Replacements in an antibody Fv against a sulfurtransferase

The target is a sulfurtransferase from Pseudomonadota: MALQLDNRTIALDNDGFLRHTDDWTPELAHLIARELVGVELGEDHWPVLTLLRELYFDYDLAPANRQLVKAVRERLGRDKGSSIYLMSLFGGSPAKDAARIAGLPKPPHCL

The starting Fv, numbered sequentially along each chain: VH: QVQLVQSGAEVKKPGASVKVSCKAFGYTFTSSAIHWVRQAPGQGLEWVGWIIIVLDVTNYAQKFQGRVTMTRDTSISTAYMELSRLRSDDTAVYYCARSELGSMSLDIWGQGTMVTVSS VL: DIQMTQSPSSVSASVGDRVTIACRASESIGTNLNWYQQRPGKAPQLLIYAASKLQSGVPSRFSGSGSGTDFTLTINSLQPEDFATYYCQQGKNGRLTFGGGTKLEIK

Backbone model:
Amino acid sequence: MALQLDNRTIALDNDGFLRHTDDWTPELAHLIARELVGVELGEDHWPVLTLLRELYFDYDLAPANRQLVKAVRERLGRDKGSSIYLMSLFGGSPAKDAARIAGLPKPPHCL
Amino acid sequence: QVQLVQSGAEVKKPGASVKVSCKAFGYTFTSSAIHWVRQAPGQGLEWVGWIIIVLDVTNYAQKFQGRVTMTRDTSISTAYMELSRLRSDDTAVYYCARSELGSMSLDIWGQGTMVTVSS
Amino acid sequence: DIQMTQSPSSVSASVGDRVTIACRASESIGTNLNWYQQRPGKAPQLLIYAASKLQSGVPSRFSGSGSGTDFTLTINSLQPEDFATYYCQQGKNGRLTFGGGTKLEIK
Repeated sequence: MALQLDNRTIALDNDGFLRHTDDWTPELAHLIARELVGVELGEDHWPVLTLLRELYFDYDLAPANRQLVKAVRERLGRDKGSSIYLMSLFGGSPAKDAARIAGLPKPPHCL
Repeated sequence: QVQLVQSGAEVKKPGASVKVSCKAFGYTFTSSAIHWVRQAPGQGLEWVGWIIIVLDVTNYAQKFQGRVTMTRDTSISTAYMELSRLRSDDTAVYYCARSELGSMSLDIWGQGTMVTVSS
Repeated sequence: DIQMTQSPSSVSASVGDRVTIACRASESIGTNLNWYQQRPGKAPQLLIYAASKLQSGVPSRFSGSGSGTDFTLTINSLQPEDFATYYCQQGKNGRLTFGGGTKLEIK
């Protein structure tokens, strides 16, 4: 599948994950969030997206939901380190949808 | 002050295992990754692997896959590296070192642990 | 894995000299390159991170440059305490490799 951004065609896989990680920009993140996930990105989304990108690009890690909850709890505090909080930001599959928005490849197990 | 303090020197026979500890002081242990880096006598630095402390997720250099296990105990701010089926060319100083999440730079190093494997 | 080639393997210089050490990656690593100093019998210490950024507490006579595959560490006005071995290190894709080291000897 593909998205259009500024006369550019952005390639996605069949599950809505970015095919080329170098295509990612914050503008593309807004587009993916709106078109594929059905959310508008605000101040509370970006710390989670930044954390996901750090884990992937530094550690080659696409975290499962329980790993993401633990990482968010450590970085952002216990009140934000819950499945309920992440679902309030990203919907029913928060690790998967946050990874789409963060421009990461499909997680190996899609947890 | 921020520091990493390692367990003492070890002498082992070939085929044995060694477990080295690395205790963190002066920072939030769970906000970091701990790397293990070794240096054989007169040789350069060789990365063994890392553990992301909060996630308990590890990654090992291919050379050590199947022989190394990295663990941690967050209640005592301590990381561990266990190397099994030791051979004489595992003789080295083993360092632990910290990286912050978002970086692969090793900004704090332990004092090193000499592991001698004598045949 | 990405191979890191350091040159020279050793260099002999005098106090006050300018010394340059090179590091080459087998593929592009952007600016994900760090430099370490190791004094005899001591653990390594971080000098430079992100190719060119000076670690806190490191003297300004140290500088780093480069991106992609070719990187340099420069020591301006060499001091006696700079007698050590220097290593570069890449951290791309969650796997670290070090250069072979450059031993800096004082004449």

All structures and changes in binding described here are a computational model's predictions, not measurements.

1. Light N93G leaves predicted affinity about the same. This CDR-L3 asparagine only grazes target F57, D58 and D60, and glycine does likewise, so the amide side chain seems to contribute little. The starting design stays in place.

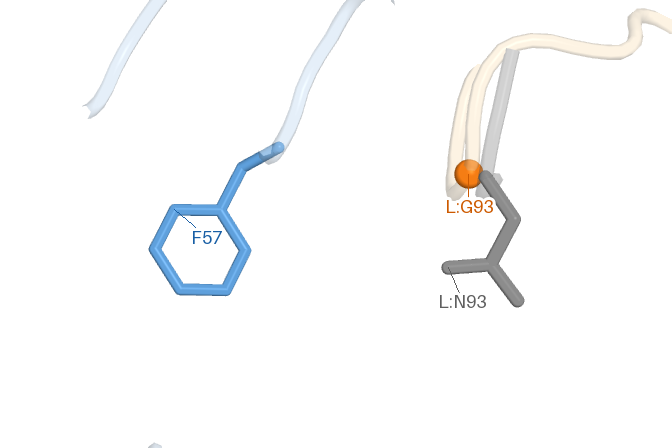
Light N93G beside target F57, with the old side chain in gray, the new one in orange and the target in blue. Dashes in these pictures mark polar contacts in a single prediction; the text follows the consensus of the predictions, so the two can differ.

2. With heavy T30K, predicted binding is essentially unchanged. The CDR-H1 threonine rests against target E74 and hydrogen-bonds to it. Lysine keeps the packing but loses the bond, and forms no salt bridge despite its opposite charge. A new backbone hydrogen bond from heavy L101 to target R75 may compensate. The replacement is not kept.

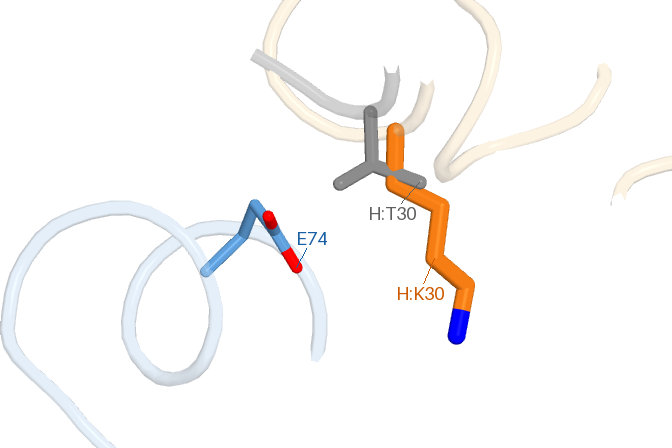
Heavy T30K beside target E74.

3. Heavy T30V, heavy L101N and light G94N together are predicted to impair binding severely. Originally, heavy T30 bonds to target E74, heavy L101 lies against target Y59, and light G94 shares a backbone hydrogen bond with target D58. The mutant cannot be placed reliably, so its contacts are unknown. Losing a hydroxyl, a hydrophobic contact or glycine's flexibility could each be costly.

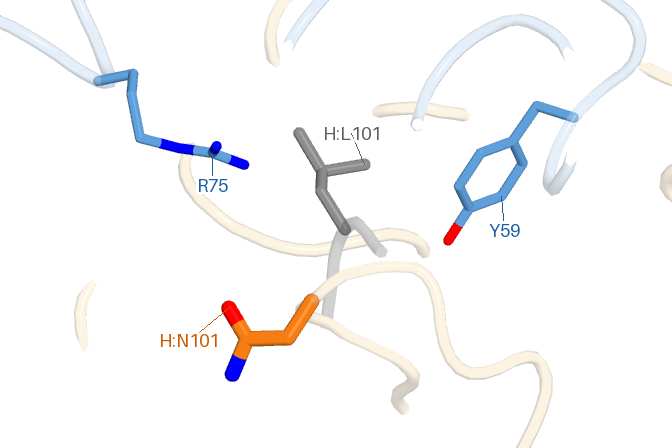
Heavy L101N near target Y59 and R75, with the mutant laid onto the earlier design's pose.

4. Heavy L101W makes no appreciable difference to predicted affinity. Where the CDR-H3 leucine packs against target Y59, tryptophan also reaches target L51, L55, A71 and E74, and the heavy G102 backbone gains a bond to target Y59. However, heavy A33 and S99 lose their contacts with that tyrosine, and heavy S103 loses its bond to target D58. The large ring appears to trade old contacts for new ones, and it is not carried forward.

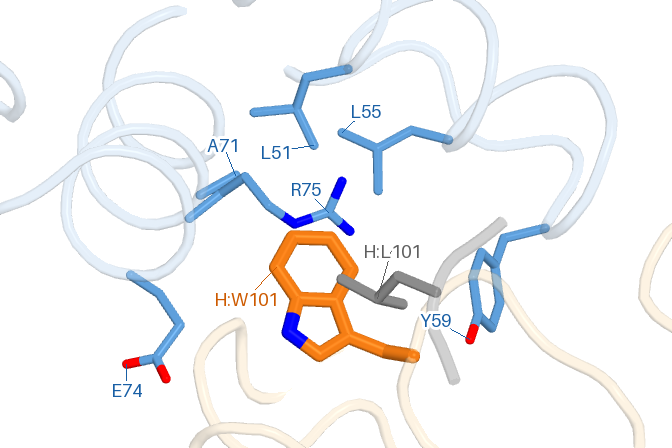
Heavy L101W among target L51, L55, Y59, A71, E74 and R75.

5. Light G94V sharply decreases predicted affinity. Glycine pairs its backbone with that of target D58, whereas the valine mutant has no dependable modelled position. This close approach probably needs the room or the backbone angles that glycine allows. That would also fit mutant 3, which has asparagine here.

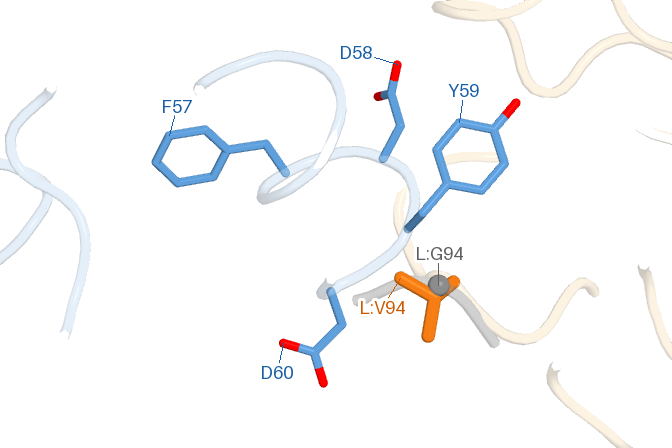
Light G94V beside target F57, D58, Y59 and D60.

6. The mutant with heavy L101I, heavy G102V and light N93G is predicted to bind far more weakly. Its placement is too uncertain to tell what becomes of the heavy L101 contact with target Y59 or the heavy G102 backbone bond to target D58. Light N93G is neutral alone, which points toward the CDR-H3 pair. Adjacent beta-branched residues could crowd or stiffen the loop, but neither is tested separately.

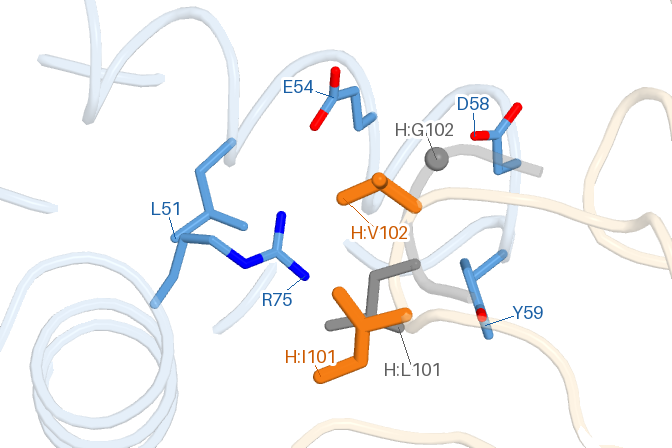
Heavy G102V and L101I with target L51, E54, D58, Y59 and R75.

7. Heavy L101I, light K92R and light N93K greatly increase predicted affinity, giving a new best design so far. Heavy I101 exchanges leucine's contact with target Y59 for packing against target E74 and a backbone bond to target R75. Light K93 turns a glancing contact into a backbone-to-backbone bond with target F57, and light R92 brushes target F57 and D58, where lysine had no stable contact. Heavy H35 now packs against and bonds to target Y59, and heavy E100 meets target R75, although heavy S103 loses its bond to target D58. A better enclosed tyrosine and extra backbone pairing may explain the gain, but no single replacement can take the credit. All three are carried forward, and their success makes heavy G102V the likelier problem in mutant 6.

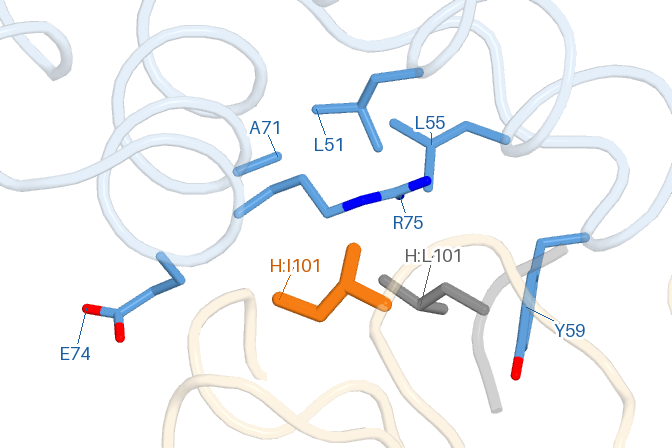
Heavy L101I among target L51, L55, Y59, A71, E74 and R75.

8. Predicted binding is much weaker with heavy W50I, I101Y and G102Q. In the best design so far, heavy W50 lies against target Y59, heavy I101 engages target E74 and R75, and heavy G102 skims target E54, L55, D58, Y59 and R75. No trustworthy arrangement emerges for the mutant. Removing an aromatic wall while enlarging two closely fitted loop residues plausibly spoils the fit.

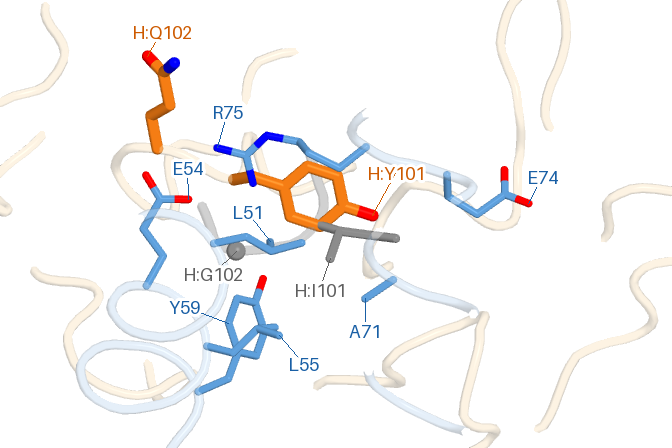
Heavy I101Y and G102Q, laid onto the earlier design's pose, with target residues including Y59, E74 and R75.

9. Light N32S is predicted to improve binding, and it joins the best design so far. The CDR-L1 asparagine hydrogen-bonds to target D58, while the shorter serine hardly reaches it. The contacts do not explain the gain, since the only visible change is a lost bond.

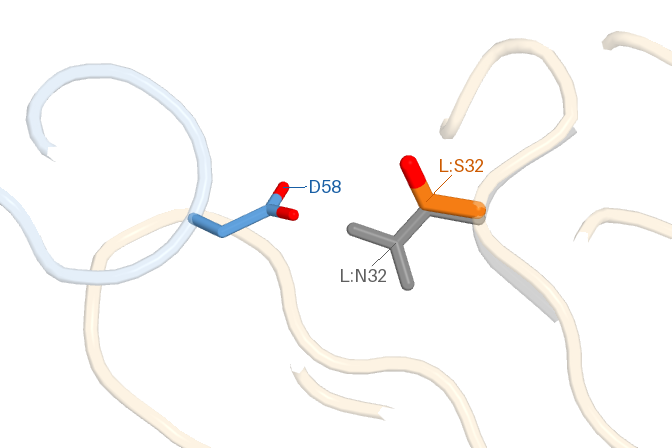
Light N32S beside target D58.

10. Predicted affinity decreases with heavy V57S. The CDR-H2 valine lightly touches target Q67, and serine makes a similarly faint contact with target L61. These contacts say little about the loss, though valine may help support the loop's shape. Valine stays.

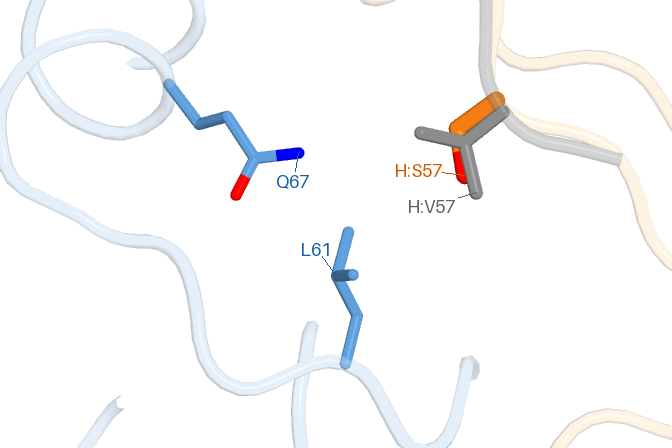
Heavy V57S near target L61 and Q67.

11. Combining heavy S31H, light R92N and light R95K is predicted to impair binding greatly. Serine only grazes target E74, whereas histidine packs against it and bonds to both its side chain and backbone. The two light positions keep their marginal contacts around target D58. Meanwhile, heavy H35 lets go of target Y59, and heavy I101 no longer packs against target E74. The histidine may displace more valuable contacts, although the light replacements could also be responsible.

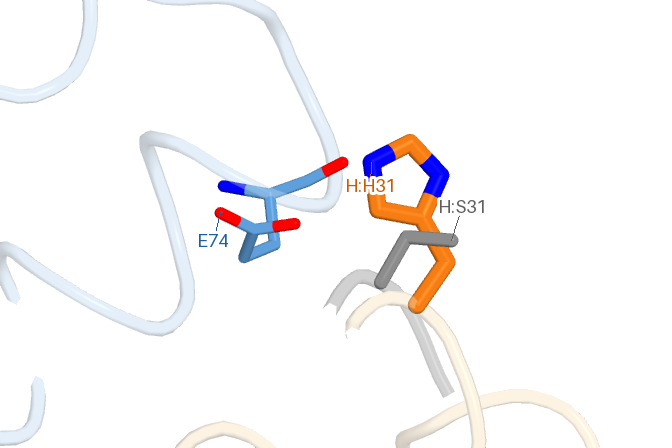
Heavy S31H beside target E74.

12. Heavy T30L, S31H and I52F make predicted binding far weaker. Beforehand, heavy T30 bonds to target E74, heavy S31 brushes it, and heavy I52 sits against target Y59. The mutant's contacts cannot be read because its docking is uncertain. Leucine lacks threonine's hydroxyl and phenylalanine may crowd the tyrosine, but these effects cannot be separated from that of the histidine.

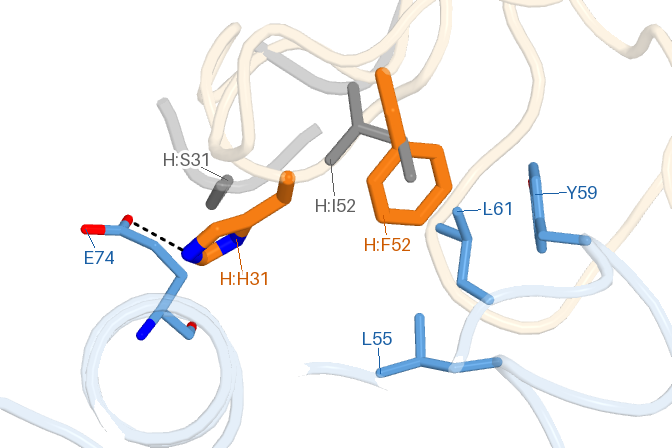
Heavy I52F and S31H with target L55, Y59, L61 and E74.

13. With heavy V54I, heavy E100L and light G91E, predicted affinity decreases steeply. Heavy V54 spans target K70 and E74, while isoleucine keeps only the lysine contact. The faint contact at heavy position 100 shifts from target R75 to Y59. Light E91 puts a negative charge near target D58, which glycine merely grazed, so repulsion is a reasonable suspect. Heavy H35 also loses target Y59, and heavy L55 loses target K70. New contacts from heavy S31 to target E74 and heavy S103 to target D58 apparently fail to compensate.

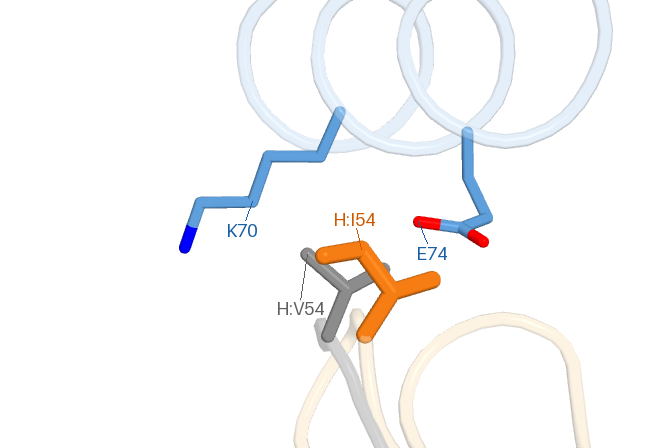
Heavy V54I beside target K70 and E74.

14. Heavy I101Y alone is predicted to bind much more weakly. Isoleucine packs against target A71 and E74 and bonds through its backbone to target R75. Tyrosine instead lies against target L51, Y59 and R75. Heavy G102 gains a backbone bond to target D58, but heavy H35 loses its hold on target Y59, and heavy S103 its bond to the same residue. As with tryptophan in mutant 4, an aromatic ring seems to disturb its neighbours' contacts. That trade is neutral against the starting leucine, whereas this one is costly against the improved interface.

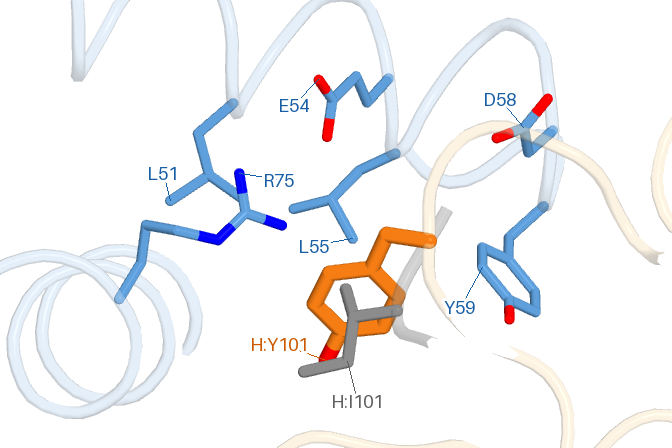
Heavy I101Y with target L51, E54, L55, D58, Y59 and R75, the old binder laid onto the new pose.

15. Light G30R has no notable effect on predicted binding. Neither glycine nor arginine makes a lasting contact with the target, so this CDR-L1 position probably lies too far away for the added charge to matter. The replacement is not adopted.

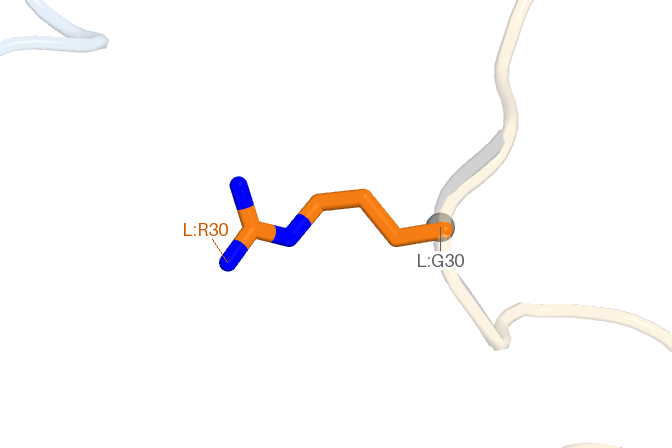
Light G30R, with no target residue close enough to be drawn.

16. Heavy V54N causes a large decrease in predicted affinity. Asparagine keeps valine's contact with target E74 but loses target K70, while heavy S31 gains packing against target E74. Valine probably fits between the aliphatic parts of these two charged side chains. Isoleucine in mutant 13 also fails to span them, so shape may matter as well as hydrophobicity.

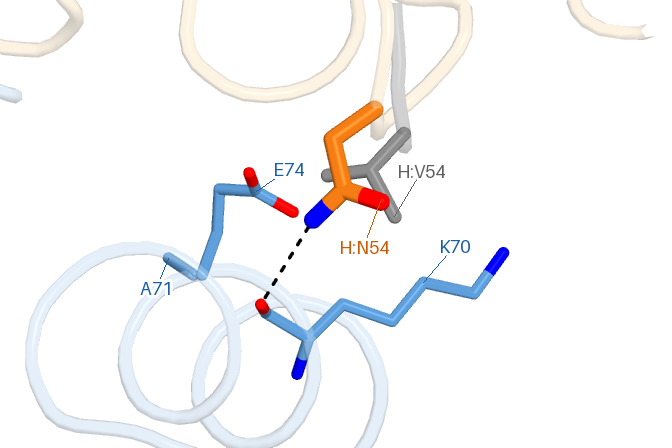
Heavy V54N near target K70, A71 and E74.

The best design overall is mutant 9, which carries heavy L101I with light N32S, K92R and N93K. It has a confidently modelled interface and is predicted to bind far more tightly than the start.

Its sequence: VH: QVQLVQSGAEVKKPGASVKVSCKAFGYTFTSSAIHWVRQAPGQGLEWVGWIIIVLDVTNYAQKFQGRVTMTRDTSISTAYMELSRLRSDDTAVYYCARSEIGSMSLDIWGQGTMVTVSS VL: DIQMTQSPSSVSASVGDRVTIACRASESIGTSLNWYQQRPGKAPQLLIYAASKLQSGVPSRFSGSGSGTDFTLTINSLQPEDFATYYCQQGRKGRLTFGGGTKLEIK

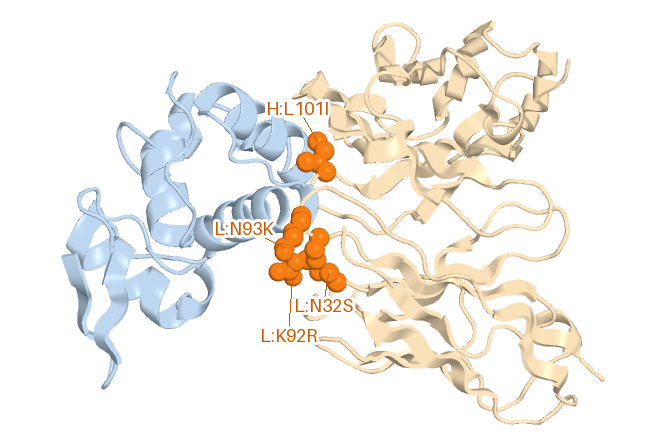
The final complex, with the target in pale blue, the binder in pale orange and the side chains that differ from the start as orange spheres.

The predictions favor a binder that encloses target Y59, with hydrophobic walls from heavy A33, W50, I52 and M104 and hydrogen bonds from heavy H35, S99 and the S103 backbone. Along the target helix from Q67 to R75, they favor aliphatic side chains at heavy V54, L55 and I101. Heavy T30 adds a bond to target E74, though lysine is tolerated there. Target F57 and D58 are held by backbone pairing with light K93 and G94. Light R92 and K93 are supported only as a set with heavy I101, while the small serine at light 32 helps as a single change.

The predictions also favor keeping glycine at light 94, and probably at heavy 102. They argue against asparagine at heavy 54, serine at heavy 57, tyrosine at heavy 101 and, less certainly, histidine at heavy 31 or an acidic residue facing target D58. Extra contacts bring no predicted gain here when they come at the expense of those around target Y59.